Scientist: The target is the ATP-dependent Clp protease adapter protein ClpS from Nitrospirota: MTPLLLPDTRIESREDSQIEQIPLYKIIFLNDDVTTMDFVVKILILVFKREKMTAVRLMLDVHHNGSAVVDVMPLEQAEFRQQQTHSMARKAGYPLRCIIEPA

The starting binder is a nanobody, numbered sequentially along its chain: EVQLVESGGGLVQAGGSLRLSCVASGINIGNYIDAWYRQPPGNERDWVATIFEDITLYADSVKGRFTVSRDNAKNTLYLQMNSLEPEDTATYYCWDYRHKIWGQGTLVTVSS

Modelled complex:
Amino acid sequence: MTPLLLPDTRIESREDSQIEQIPLYKIIFLNDDVTTMDFVVKILILVFKREKMTAVRLMLDVHHNGSAVVDVMPLEQAEFRQQQTHSMARKAGYPLRCIIEPA
Amino acid sequence: EVQLVESGGGLVQAGGSLRLSCVASGINIGNYIDAWYRQPPGNERDWVATIFEDITLYADSVKGRFTVSRDNAKNTLYLQMNSLEPEDTATYYCWDYRHKIWGQGTLVTVSS
């Protein structure tokens, strides 16, 4: 099936080489007494695309310090990943929480 | 009875080596997470090393000098400690994250 070409719509734009930087937000995992450590590692790998060694280190940081910053990203991405984390945790029966703060 | 029993501690001169063992009974330590912690005299228990599957991680203070390993056939967690310093003096504990149990501890004293 040949793709249908859409009309070329030209949008005038200014040269914005000094465009404001997109604000970044920290995603912070909070420790709790119920969520298993292997579940935290799983989330860090699957949702946050962390390499395994980094995921284990971040999980230990959460465990040892009560919380840890696990990633930094624009707000909309952070909110999506937070929702995904909470949804997966609740389906597994865990109270795992993560919060979002300006970087 | 379910327990972890550490051994191999003792008095050693600075620069020396010790190998600690933690033997599990009543449970199998497997391909989950096991760790060594230590409690210096009068201080809180500090993390030393963790083994998770094929990943090993170390506290900065021991990196390059300590090696954690596991022998599943012997149901034993090991800590090889080289280039010991007086700051390594502590009671060393093993911890199994799956079963959430501590061992009794083994005392390591490093003399200057």

Where does it sit?

Colleague: On a largely helical surface. Its CDR2 covers target V41, M53, V56 and L60 and pairs with the charge on K52. CDR1 and CDR3 meet target M37, D38 and H63, while the framework reaches R57 and H64. All the structures and changes in binding here are computed, not measured.

Scientist: What about I55->L + Y58->Q, in CDR2? I55 lies against target K52 and M53, and Y58's backbone hydrogen-bonds to target R57.

Colleague: The modelled interface deteriorates, and no reliable pose emerges. Leucine's different branching may fit poorly, but either swap could be responsible.

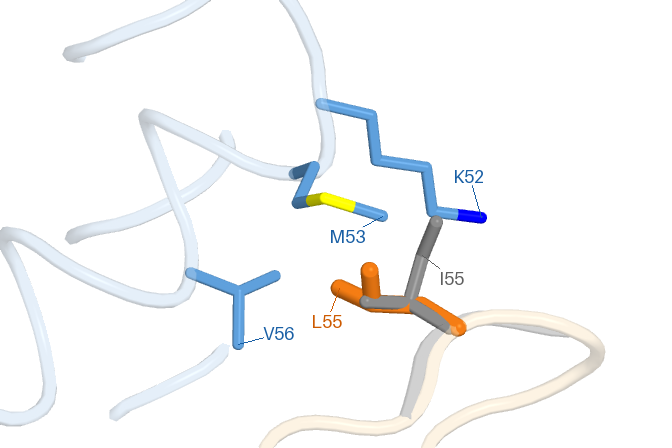
I55->L laid onto the earlier pose by target K52, M53 and V56, with the old side chain gray, the new one orange and the target blue. Here and below, any dashes link polar atoms that lie close in one sampled model; a bond that most other predictions lack is treated as absent in the text.

Scientist: And T50->L, where threonine touches target L60?

Colleague: That is predicted to be harmful, and the pose becomes uncertain. There may be no room for a longer side chain.

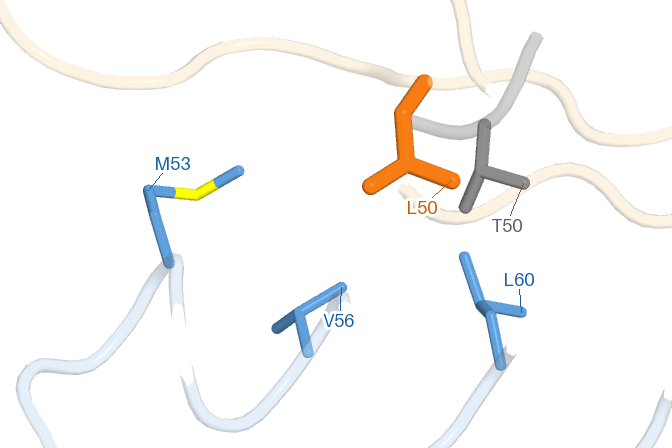
T50->L near target M53, V56 and L60.

Scientist: Next is F52->Y + T56->I. F52 rests on target V41 and V56, while binder T56 has no lasting contact.

Colleague: The modelled interface improves, making this the current lead. Y52 keeps both valines, reaches target K52 and hydrogen-bonds to target D38. I56 makes no steady contact, and binder K100 gains a hydrogen bond to the backbone of target D33. Tyrosine's hydroxyl is a plausible cause, though the swaps come together.

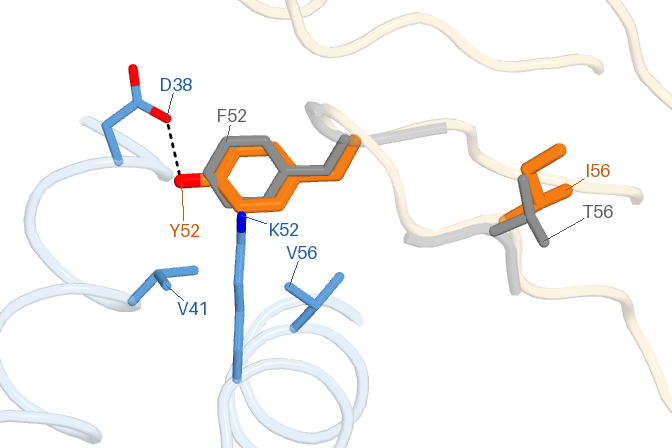
F52->Y + T56->I with target D38, V41, K52 and V56.

Scientist: How does I55->L + L57->G fare? I55 still touches target K52 and M53, and L57 sits on target V56 and R57.

Colleague: It is predicted to bind much more weakly, with no dependable pose. Glycine probably leaves a gap and loosens the strand, though L55 may contribute.

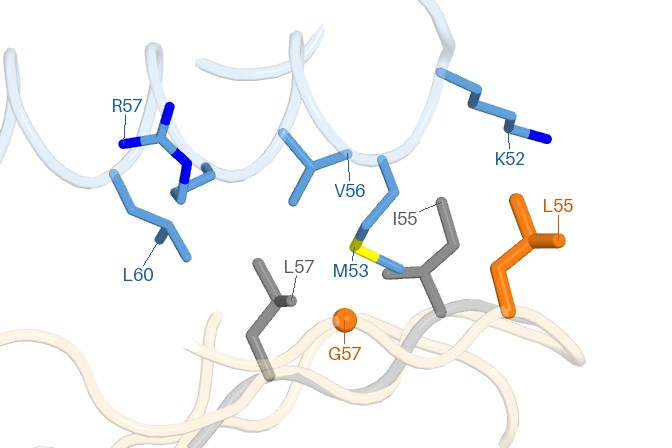
I55->L + L57->G with target K52, M53, V56, R57 and L60.

Scientist: What of L57->D + Y97->L? That changes the same leucine, plus the CDR3 tyrosine on target M37.

Colleague: The modelled interface deteriorates sharply, and the binder's placement is unclear. Burying a charge by target V56 could be costly even with R57 nearby, but the tyrosine is gone too.

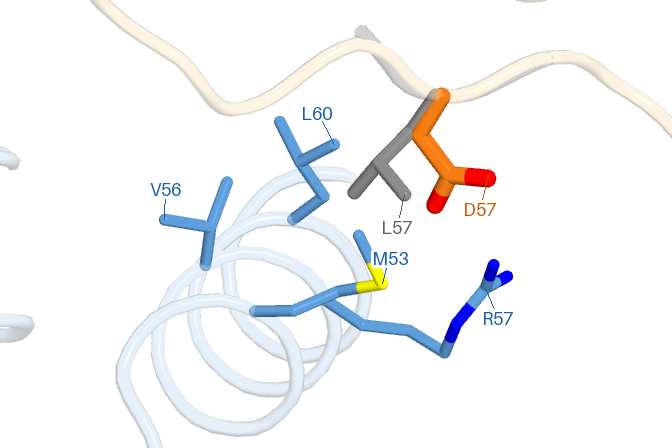
L57->D laid onto the earlier pose by target M53, V56, R57 and L60.

Scientist: Then I33->L + I55->V. In CDR1, I33 only grazes target M37, D38 and M59, while I55 lies on target K52 and M53.

Colleague: This is predicted to bind more tightly and becomes the current lead. L33 settles onto target M37, V55 adds target V56, and Y52 now leans on D38, although K100 loses its hydrogen bond. Better hydrophobic fit at either position could explain it.

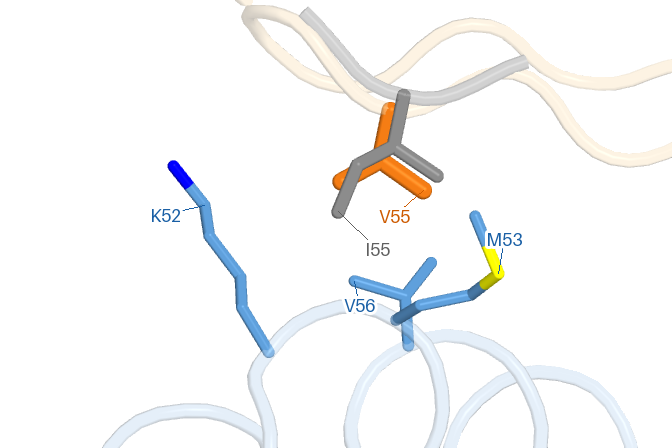
I55->V with target K52, M53 and V56.

Scientist: And L57->I alone? The leucine now touches target M53, V56, R57 and L60.

Colleague: It is predicted to be harmless but no gain, so leucine stays. Isoleucine keeps all but V56, suggesting that similar hydrophobic bulk suffices.

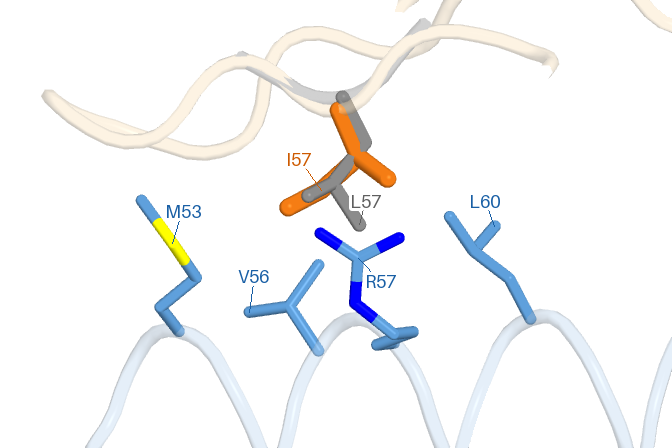
L57->I with target M53, V56, R57 and L60.

Scientist: What about Y52->R + E53->G? Y52 hydrogen-bonds to target D38 and touches V41, K52 and V56. E53 forms a salt bridge with target K52 but lies near D38's like charge.

Colleague: The pair is predicted to be very harmful, leaving no trustworthy pose. It probably hurts to put a positive charge beside target K52 while removing an acid and an aromatic ring.

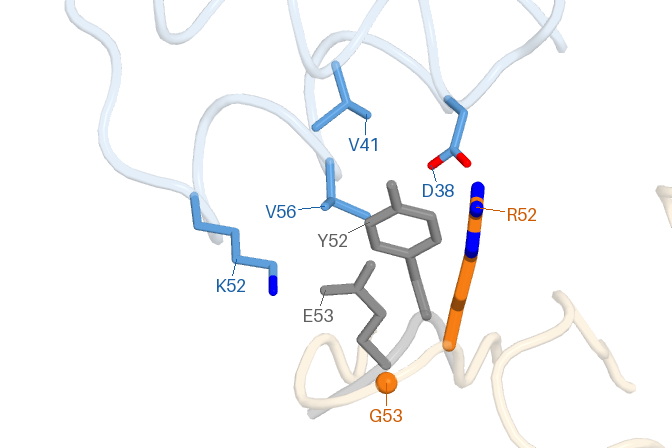
Y52->R + E53->G laid onto the earlier pose by target D38, V41, K52 and V56.

Scientist: Now Y32->G. This CDR1 tyrosine initially hydrogen-bonds to target D38, but has no steady contact in the current lead.

Colleague: The modelled interface improves, and the swap is kept. Glycine makes no steady contact either, so contacts don't explain it. Perhaps the loop settles more easily.

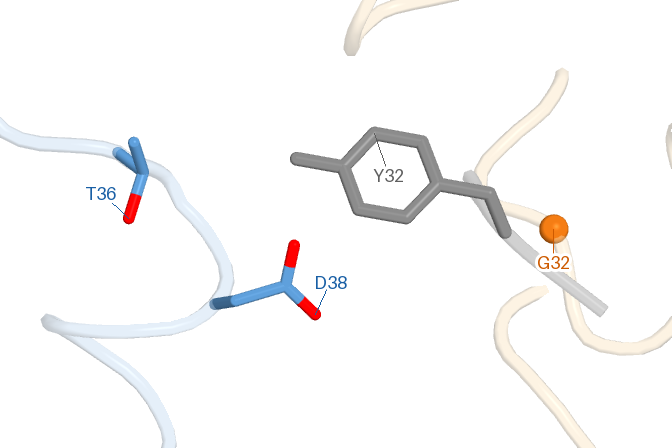
Y32->G near target T36 and D38.

Scientist: And T50->K, at the threonine against target L60?

Colleague: Predicted binding is far weaker, and the pose is unresolved. Leucine and lysine are both longer than threonine, so crowding is the likely shared problem, with buried charge perhaps adding to it.

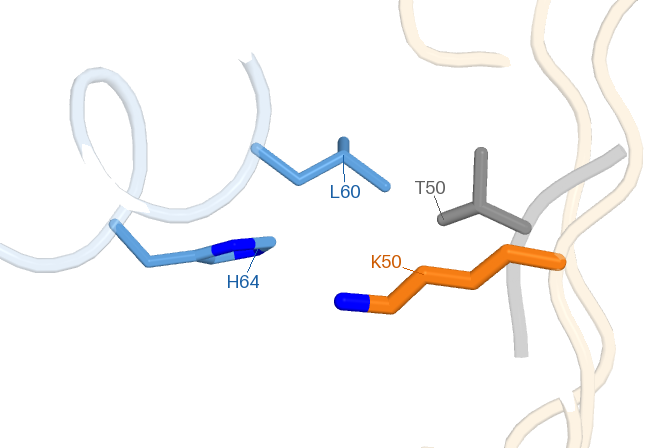
T50->K near target L60 and H64.

Scientist: What happens with L33->T + D54->Y? L33 rests on target M37, and D54 forms a salt bridge with target K52.

Colleague: The modelled interface deteriorates greatly. T33 still touches M37 and Y52 gains target M59, but Y54 only brushes target K52, and E53 and V55 no longer pack against that lysine. The lost salt bridge is the likely cause, though the step doesn't isolate it.

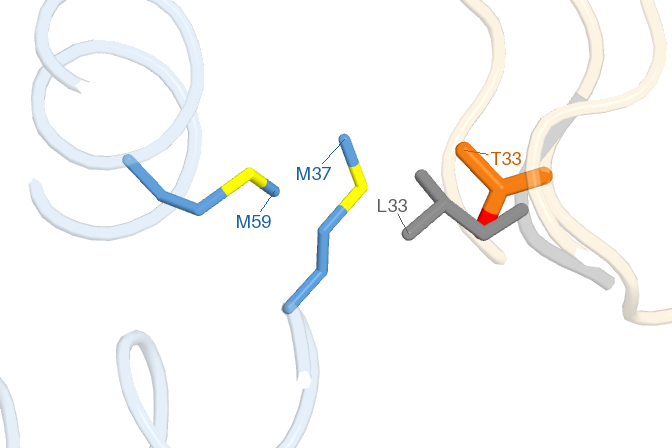
L33->T with target M37 and M59.

Scientist: How about Y52->F + Y97->L? Y52 has its hydrogen bond to target D38 and touches V41, K52 and V56. Y97 meets target M37 and H63.

Colleague: That is predicted to bind much more weakly. F52 loses the hydrogen bond and target K52, L97 retains only M37, and V55 leaves target M53. The hydroxyl at 52, the ring at 97, or both may matter.

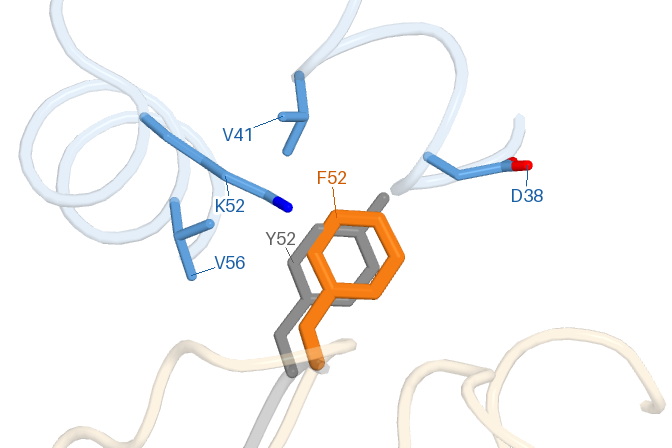
Y52->F with target D38, V41, K52 and V56.

Scientist: And I29->V, at a CDR1 position with no regular target contact?

Colleague: The modelled interface is essentially unchanged, and isoleucine stays. Valine makes no steady contact either, which probably explains the indifference.

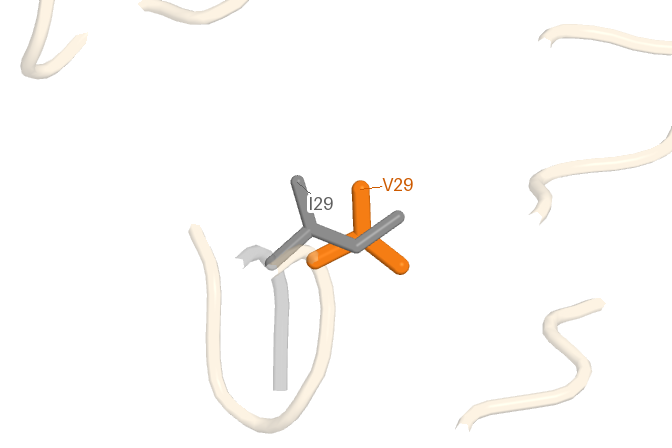
I29->V, with no target residue close enough to draw.

Scientist: What about D34->L, also in CDR1 and without a lasting target contact?

Colleague: It is predicted to be helpful and joins the current lead. Leucine gains no steady contact, so the reason is unclear. It might pack better within the nanobody and support the loops.

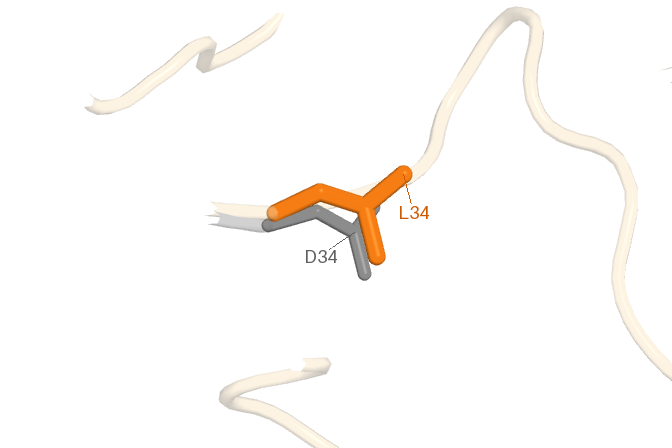
D34->L, with no target residue near enough to show.

Scientist: Then E53->S + L57->I. E53 packs and pairs with target K52, while L57 covers target V56, R57 and L60.

Colleague: Predicted binding is about the same, so neither swap is kept. S53 hydrogen-bonds to K52, I57 loses V56, and framework W47 loses target L60. A hydrogen bond may be enough at 53 while D54 supplies the charge.

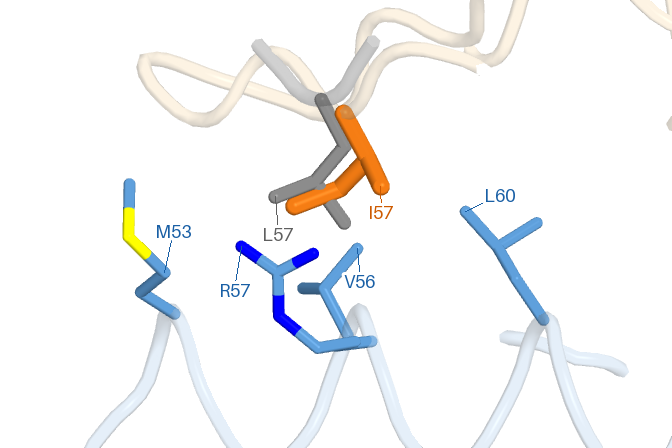
L57->I with target M53, V56, R57 and L60.

Scientist: And Y52->E + Y97->L? Y52 bonds to target D38 and covers V41 and V56, while Y97 lies on target M37.

Colleague: The modelled interface deteriorates severely, with no convincing pose. Glutamate would face D38's like charge and suit the valines poorly, though L97 may share the blame.

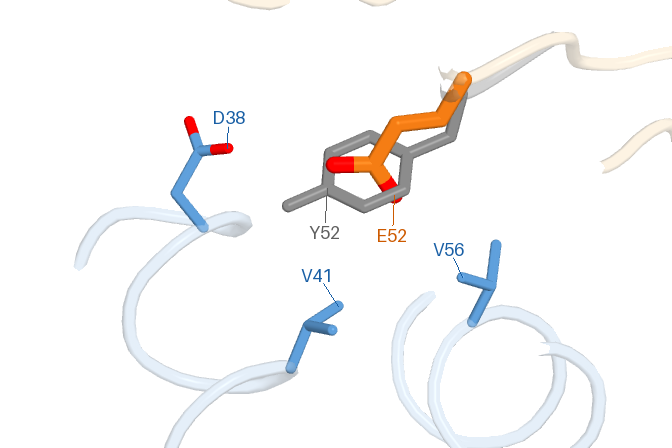
Y52->E laid onto the earlier pose by target D38, V41 and V56.

Scientist: Which design is best overall?

Colleague: The one carrying Y32->G + I33->L + D34->L + F52->Y + I55->V + T56->I. It has a confidently modelled interface and is predicted to bind far more tightly than the start: EVQLVESGGGLVQAGGSLRLSCVASGINIGNGLLAWYRQPPGNERDWVATIYEDVILYADSVKGRFTVSRDNAKNTLYLQMNSLEPEDTATYYCWDYRHKIWGQGTLVTVSS

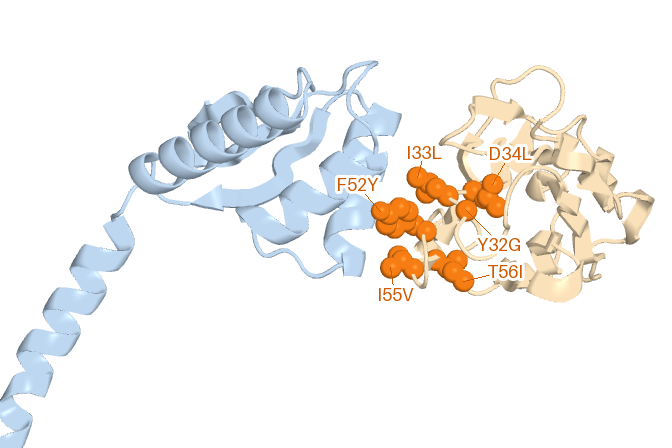
The final complex, with the target pale blue, the binder pale orange and side chains differing from the start as orange spheres.

Scientist: So what does this target want?

Colleague: The predictions favor a close hydrophobic fit with polar partners around it. On the binder, that means tyrosine at 52, covering the target's valines and bonding to D38, compact valine at 55, leucine or isoleucine at 57, and small threonine at 50 against target L60. L33 and Y97 cover target M37, and framework Y37 and W47 meet target H64. Target K52 appears to want an acid at 54 and a polar partner at 53, while binder R98 pairs with target D38. Glycine at 32 and leucine at 34 are favored without steady contact.

The predictions disfavor longer side chains at 50. They also argue against charge at 52, glycine or aspartate at 57, tyrosine at 54, and leucine at 55 or 97, although those swaps only appear alongside others.